Scientist: One leucine in our target, a Streptomyces helix-turn-helix domain protein, meets the nanobody with both its side chain and its backbone.

The target sequence is: MRRTTALVAEAASGAGSRCPLMSARELADFLGVPLNTVYIWNHRHQGPRAHKVGRYLRYRWPEVEAWLEARAVDRVA

The starting nanobody is: QLQLVESGGGLVQAGGSMRLSCAASRNSPLIYVGWHRQAPGKQRELVAKIIGGKISYADSVKGRFTISRDNTKNTVYLQMNSLKVEDTAVYYCAAIERGGLPFYWGQGTQVTVSS

Folding the sequences together gives this model.
Amino acid sequence: MRRTTALVAEAASGAGSRCPLMSARELADFLGVPLNTVYIWNHRHQGPRAHKVGRYLRYRWPEVEAWLEARAVDRVA
Amino acid sequence: QLQLVESGGGLVQAGGSMRLSCAASRNSPLIYVGWHRQAPGKQRELVAKIIGGKISYADSVKGRFTISRDNTKNTVYLQMNSLKVEDTAVYYCAAIERGGLPFYWGQGTQVTVSS
């Protein structure tokens, strides 16, 4: 499994054949929210789609982007 | 409360160029900045965005439009070249602040491309 926040970010921007995975902490740091907020979102089926890998939550960059964009459209409508 | 004010719109002939500006009322970290547009009778659509430093464009504008940001002026730009009549729309600046994730829209600026 690839790890490190820098490699995940570079892979997402470089458009490899594989979607990079972010940890819940990496997502929280990117968004500027507490880690507990990301856990609450997962518990309540809110926020970006989470993927459970073992006992850990993982997030795919394209799904995080789509989630952010959907919030913009919903605010207009 | 962050305010976004668009400027630079107007009338331009097809094939021409125009630069839109979006001034933010404060210098705060933005995790999303973007330009959207809405033509009469159509849904608002994404034109260009910056998320976490990554720039992306709608296919219909790739190679013609360039989004950029000047953090010293708290301003986001959209440079539009090789304009087509189909680019006629109200253009809106959008942003999401880091932290509380508040979402903000500007009031819009009209761009009209005549042939």
């Amino acid at each position: 499994m690839r790890r490190t926040t820098a490699l995940v970010a570079e892979a997402a921007s470089g458009a490899g054949s594989r979607c990079p995975l972010m940890s819940a902490r990496e997502l929280a740091d990117f968004l500027g929210v507490p880690l507990n907020t990301v856990y609450i979102w997962n518990h309540r089926h809110q926020g970006p789609r989470a993927h459970k890998v073992g006992r850990y939550l993982r997030y795919r960059w394209p799904e995080v982007e789509a989630w952010l964009e959907a919030r913009a459209v919903d605010r207009v409508a | 409360q962050l305010q976004l004010v668009e400027s630079g719109g107007g009338l331009v002939q097809a094939g021409g160029s125009m630069r839109l500006s979006c001034a933010a009322s404060r210098n705060s970290p933005l995790i999303y900045v973007g330009w959207h547009r809405q033509a009469p009778g159509k849904q608002r659509e994404l034109v260009a965005k910056i998320i976490g430093g990554k720039i992306s464009y709608a296919d219909s504008v790739k190679g013609r439009f360039t989004i950029s940001r000047d953090n010293t002026k708290n301003t986001v730009y959209l440079q539009m070249n090789s304009l087509k009549v189909e680019d006629t729309a109200v253009y809106y600046c959008a942003a999401i602040e880091r932290g509380g994730l508040p979402f903000y829209w500007g009031q819009g600026t009209q761009v009209t491309v005549s042939s």

Colleague: That is target Leu31, numbering sequentially along each chain rather than by an antibody scheme. The site also includes the acidic Glu65 and Glu69. All structures and outcomes here are computed predictions, untested by experiment.

Scientist: Each step is compared with the parent sequence, the best binder so far. What happens to binding if we go with Y32E?

Colleague: It is predicted to weaken. Binder Tyr32, in CDR1, only grazes target Glu69. The variant has no reliable pose, but a glutamate there may repel that acid.

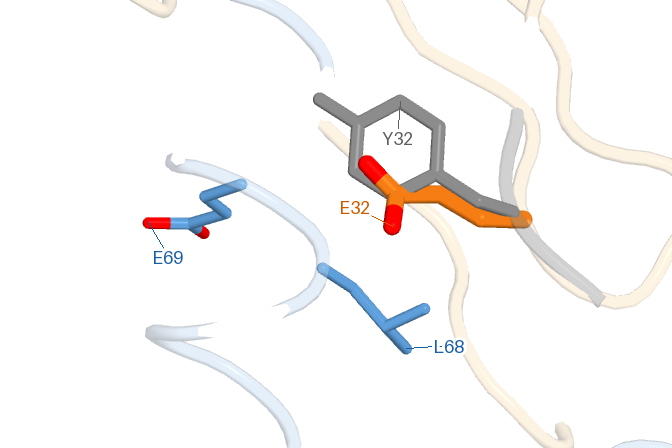
Y32E is overlaid on the parent pose, with the old side chain gray, the new one orange, and target Leu68 and Glu69 blue. These views use one predicted model apiece and draw its polar contacts as dashes; the text follows the consensus of the predictions, so the two can differ.

Scientist: Suppose K49N, I51K and R98H are introduced. What happens?

Colleague: Predicted binding weakens. In CDR2, binder Lys49 forms salt bridges with target Glu65 and Glu69, and Ile51 rests against target Trp61 and Glu65. In CDR3, Arg98 hydrogen-bonds to the backbone of target Asp29. The replacements cannot be placed confidently, and none can be blamed alone.

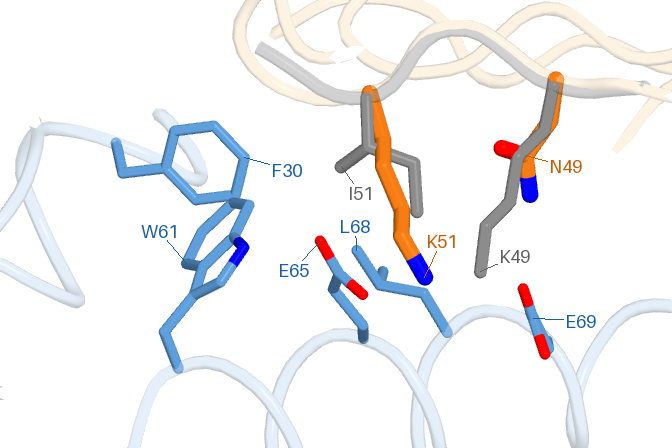
I51K and K49N are overlaid on the parent pose near target Trp61, Glu65 and Glu69.

Scientist: Is binding enhanced by I51H with F103D?

Colleague: No, it is modelled as diminished. Binder Phe103, in CDR3, lies against target Ala72 and Arg75. Both substitutions make hydrophobic contact residues polar, which may cost packing, though the new pose is uncertain.

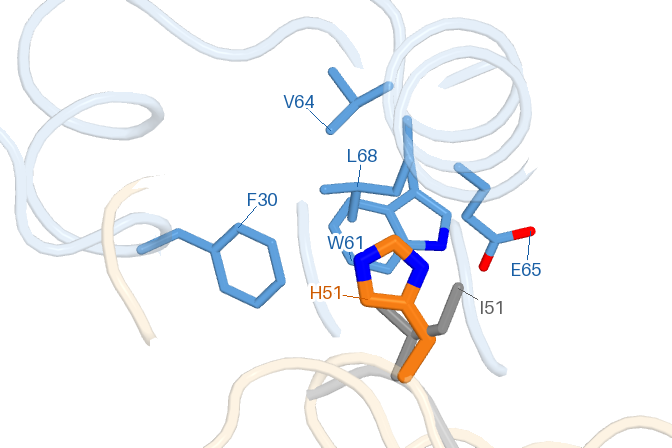
I51H is overlaid on the parent pose near target Trp61, Glu65 and Leu68.

Scientist: Is binding impaired by R98S with L101Y?

Colleague: Yes, in the prediction. Binder Leu101, in CDR3, nestles among target Leu31, Val33, Trp41 and Arg71. No clear pose emerges, but tyrosine may be too bulky there, and serine too short to reach the backbone of target Asp29.

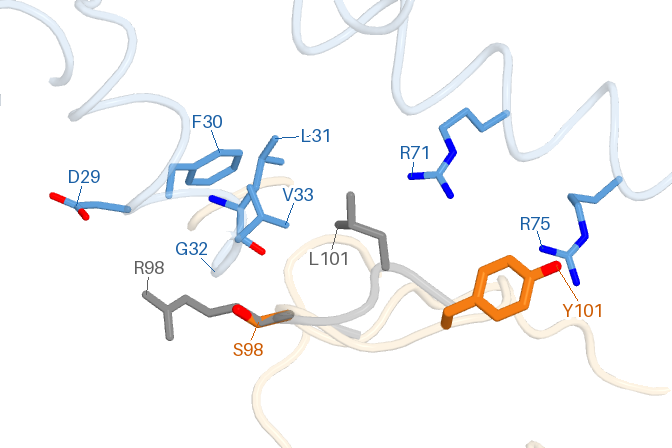
L101Y and R98S are overlaid on the parent pose near target Asp29, Leu31 and Arg71.

Scientist: What happens if we go with F103S?

Colleague: Predicted binding improves, and this becomes the parent sequence. Binder Ser103 gives up the contact with target Arg75, still touches Ala72, and hydrogen-bonds to the backbone of Arg71 and Ala72. Binder Ile31 gains packing against target Phe30 and Leu68, as does binder Tyr32 against Glu69. A small hydroxyl side chain may let the nanobody settle closer.

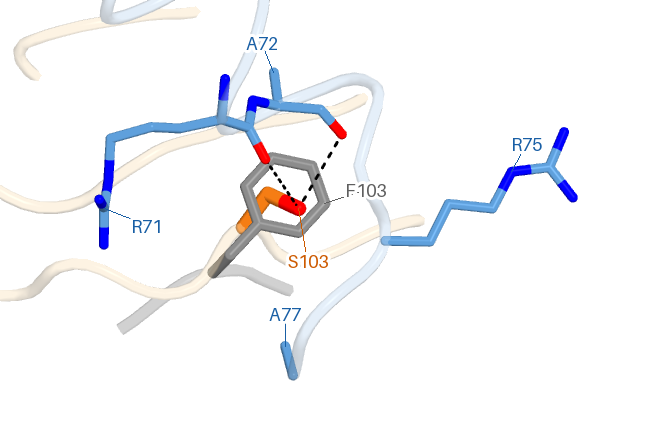
F103S is shown with target Arg71, Ala72 and Arg75.

Scientist: Suppose we introduce Y32P and G52A. What follows?

Colleague: Binding is expected to weaken greatly, with no dependable pose. Binder Tyr32 now lies against target Glu69 and Ala72, while Gly52 in CDR2 brushes target Phe30. Proline removes the aromatic ring, and either substitution could distort its loop.

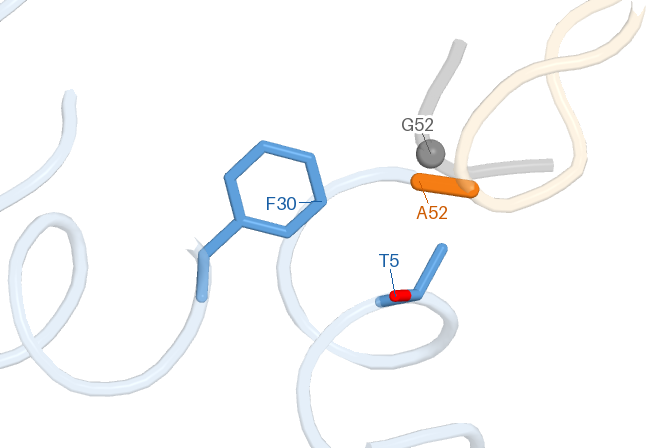
G52A is overlaid on the parent pose near target Thr5 and Phe30.

Scientist: Is binding enhanced by K49N alone?

Colleague: No, predicted binding falls sharply. In the parent sequence, binder Lys49 pairs with target Glu69. The variant's placement is unresolved, but asparagine is shorter and neutral, suggesting this position needs a positive charge that reaches the acid.

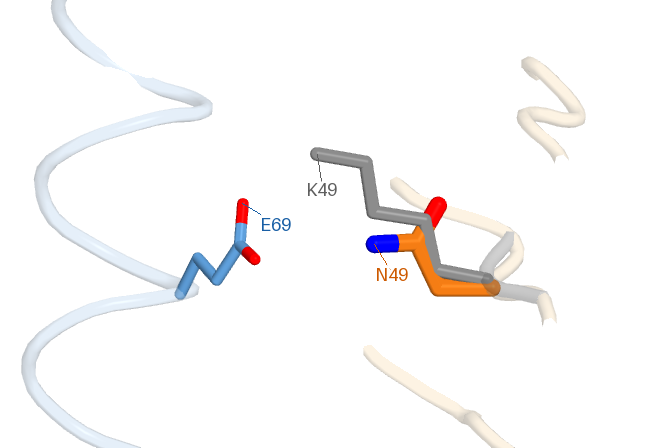
K49N is overlaid on the parent pose beside target Glu69.

Scientist: Is binding impaired by Y32I with L101I?

Colleague: Yes, severely, as modelled. Binder Leu101 touches target Trp41, and its backbone hydrogen-bonds to target Arg71. Isoleucine branches nearer the backbone and may fit poorly here or in place of binder Tyr32. No reliable pose shows which.

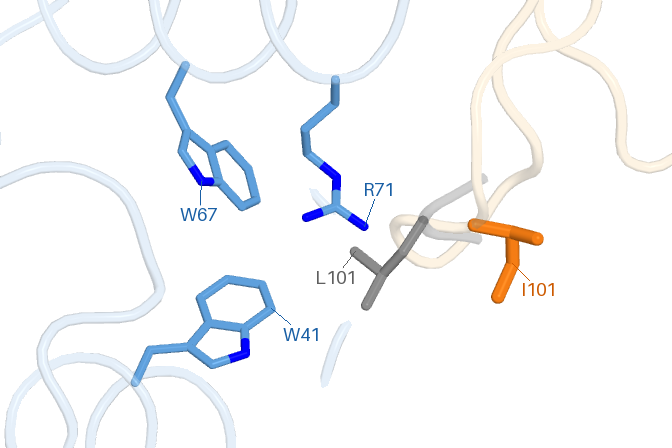
L101I is overlaid on the parent pose near target Trp41, Trp67 and Arg71.

Scientist: What happens to binding with L101F and S103G?

Colleague: It is predicted to get much weaker. Glycine lacks the hydroxyl that binder Ser103 offers the target backbone, and phenylalanine could crowd target Trp41. Both are inferences, since the new contacts are uncertain.

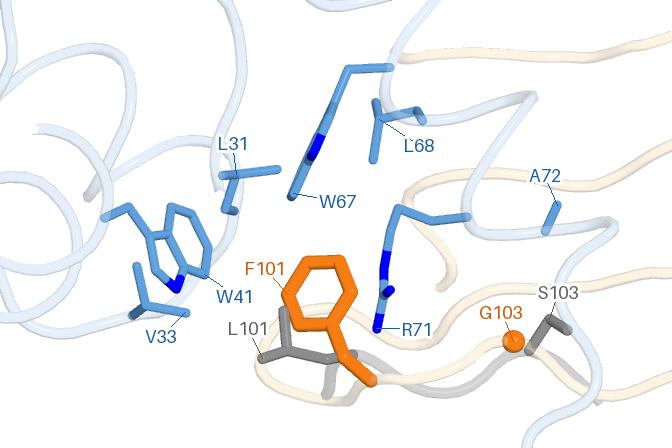
L101F and S103G are shown with target Trp41, Arg71 and Ala72.

Scientist: Suppose I96Y is introduced. How does binding respond?

Colleague: It drops steeply in the prediction. Binder Ile96, in CDR3, sits against target Arg71 and Ala72. The variant finds no convincing pose, perhaps because tyrosine is too large to fit against that helix.

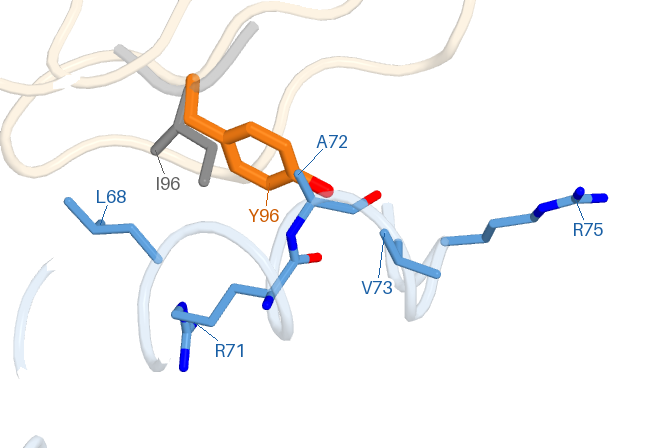
I96Y is overlaid on the parent pose near target Leu68, Arg71 and Ala72.

Scientist: Is binding enhanced by G52R with R98F?

Colleague: No, computed binding is diminished. Binder Arg98 hydrogen-bonds to the backbone of target Asp29 and Phe30, which a phenylalanine side chain cannot do. Replacing binder Gly52 also adds bulk near target Phe30. The pose is too uncertain to separate these effects.

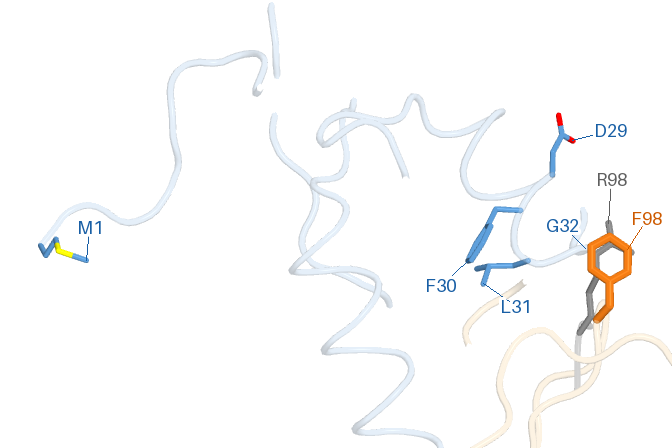
R98F is shown with target Asp29, Phe30 and Gly32.

Scientist: Is binding impaired by I51W, R98L and S103I together?

Colleague: Yes, a large loss is predicted. Binder Arg98 and Ser103 lose their hydrogen-bonding side chains, and Ile51, beside target Glu65, gives way to a much larger residue. There is no trustworthy pose, but added hydrophobic bulk seems a poor exchange.

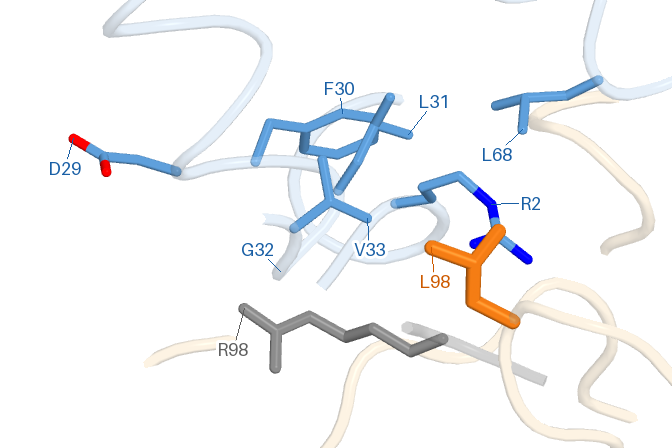
R98L is shown with target Asp29, Phe30 and Leu31.

Scientist: What happens if we go with K49R, K54R and G100T?

Colleague: Predicted binding improves greatly, and all three enter the parent sequence. Binder Arg49 bridges to both target Glu65 and Glu69, where the parent's lysine reaches only Glu69. Arg54 in CDR2 keeps the salt bridge to target Glu65 and adds packing against Trp61. Thr100 in CDR3 just skims target Arg71, where glycine has no steady contact. Binder Ile51 also gains target Leu68, and binder Leu101 gains Leu31 and Trp67. Arginine's broad charged group may suit the paired acids, though no substitution is isolated.

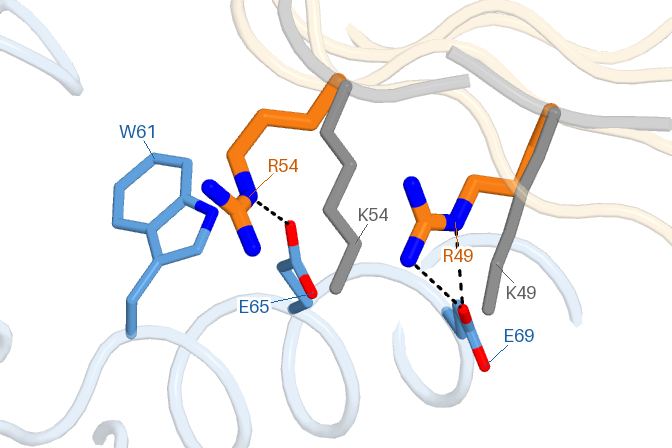
K54R and K49R are shown with target Trp61, Glu65 and Glu69.

Scientist: Suppose S56T and P102D are introduced. What happens?

Colleague: Binding is expected to improve, and both carry forward. Neither binder position, 56 in CDR2 or 102 in CDR3, steadily touches the target before or after. Elsewhere, binder Tyr32 and framework His36 gain hydrogen bonds to target Glu69, binder Ile31 regains target Phe30, and binder Ile96 loses target Arg71. The benefit may be indirect, as local contacts don't explain it.

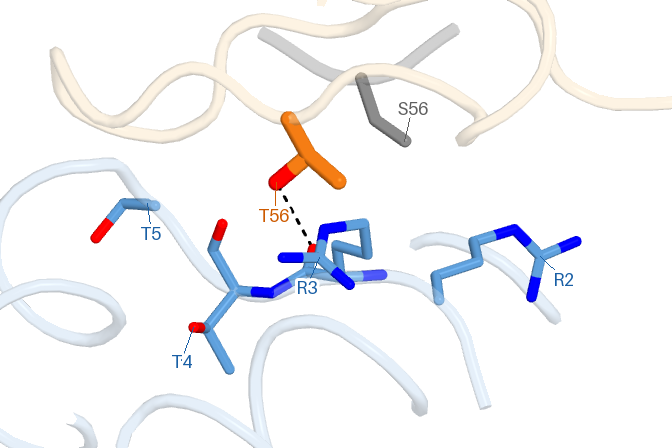
S56T is shown with target Arg2, Arg3, Thr4 and Thr5.

Scientist: Is binding enhanced by Y32F?

Colleague: No, it is essentially unaltered in the prediction, so the parent sequence keeps tyrosine. Binder Phe32 loses the hydrogen bond to target Glu69 but still lies against Glu69 and Ala72, and adds Leu68. Binder framework Leu46 loses its contact with Glu69. The ring seems to matter more than the hydroxyl.

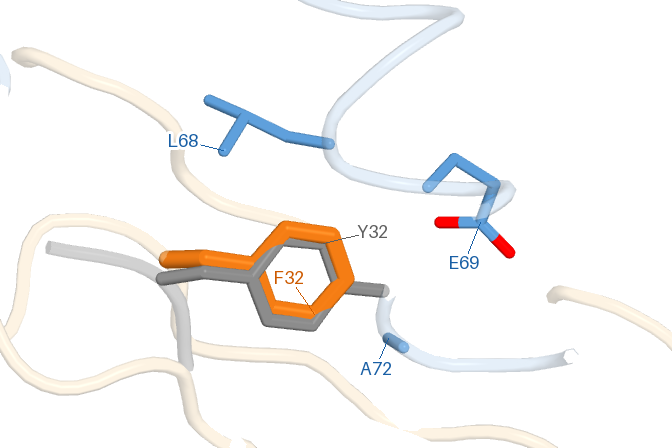
Y32F is shown with target Leu68, Glu69 and Ala72.

Scientist: Is binding impaired by R49K, T56S and R98Y?

Colleague: Yes, heavily, by prediction. Binder Lys49 keeps the salt bridge to target Glu69 but loses Glu65. Binder Tyr98 still bonds to the backbone of target Asp29 but only packs against Phe30, and binder position 56 still has no steady contact. Binder Tyr32 and His36 lose their bonds to Glu69, and Ile31 loses target Phe30. The thinner polar network may explain the drop.

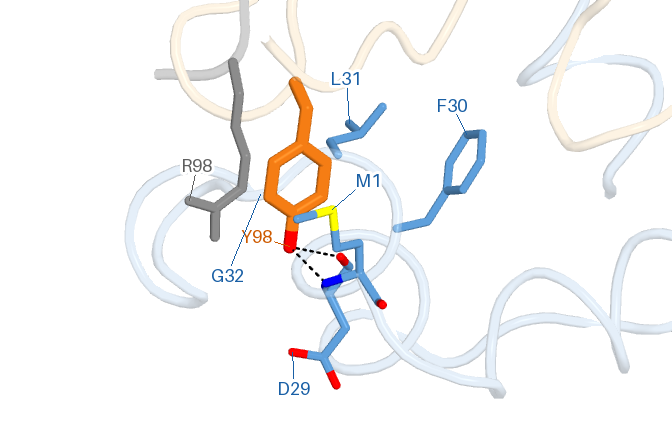
R98Y is shown with target Asp29, Phe30, Leu31 and Gly32.

Scientist: Which design ranks best overall?

Colleague: The one carrying K49R, K54R, S56T, G100T, P102D and F103S. It is predicted to bind far better than the start, with a confidently modelled interface.

Its sequence is: QLQLVESGGGLVQAGGSMRLSCAASRNSPLIYVGWHRQAPGKQRELVARIIGGRITYADSVKGRFTISRDNTKNTVYLQMNSLKVEDTAVYYCAAIERGTLDSYWGQGTQVTVSS

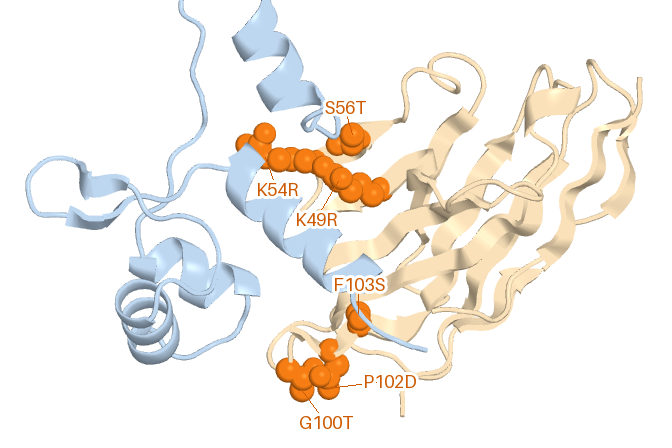
The whole final complex shows the target in pale blue and the binder in pale orange, with side chains that differ from the start as orange spheres.

Scientist: So what does this target want from a binder?

Colleague: The predictions favor a long, positive side chain at binder position 49, with arginine spanning target Glu65 and Glu69, and an aromatic ring at 32 beside Glu69. They favor binder Arg98 and Gly99 bonding to the target backbone from Asp29 to Leu31. Binder Arg54 ends up against target Trp61, without its salt bridge.

Medium aliphatic side chains carry much of the packing: binder Ile31, Ile51 and Ile96 gather around target Leu68, and binder Leu101 sits by target Leu31 and Trp41. Framework Trp105 covers target Ala72 and Val73. At binder 103, serine is favored over phenylalanine, although its direct contacts don't persist in the best design.

The predictions disfavor an acid at binder 32, a short neutral residue at 49 and a bulky ring at 96. Every variant replacing binder Ile51, Gly52, Arg98 or Leu101 also fares worse, but always alongside other substitutions, so those warnings are less certain.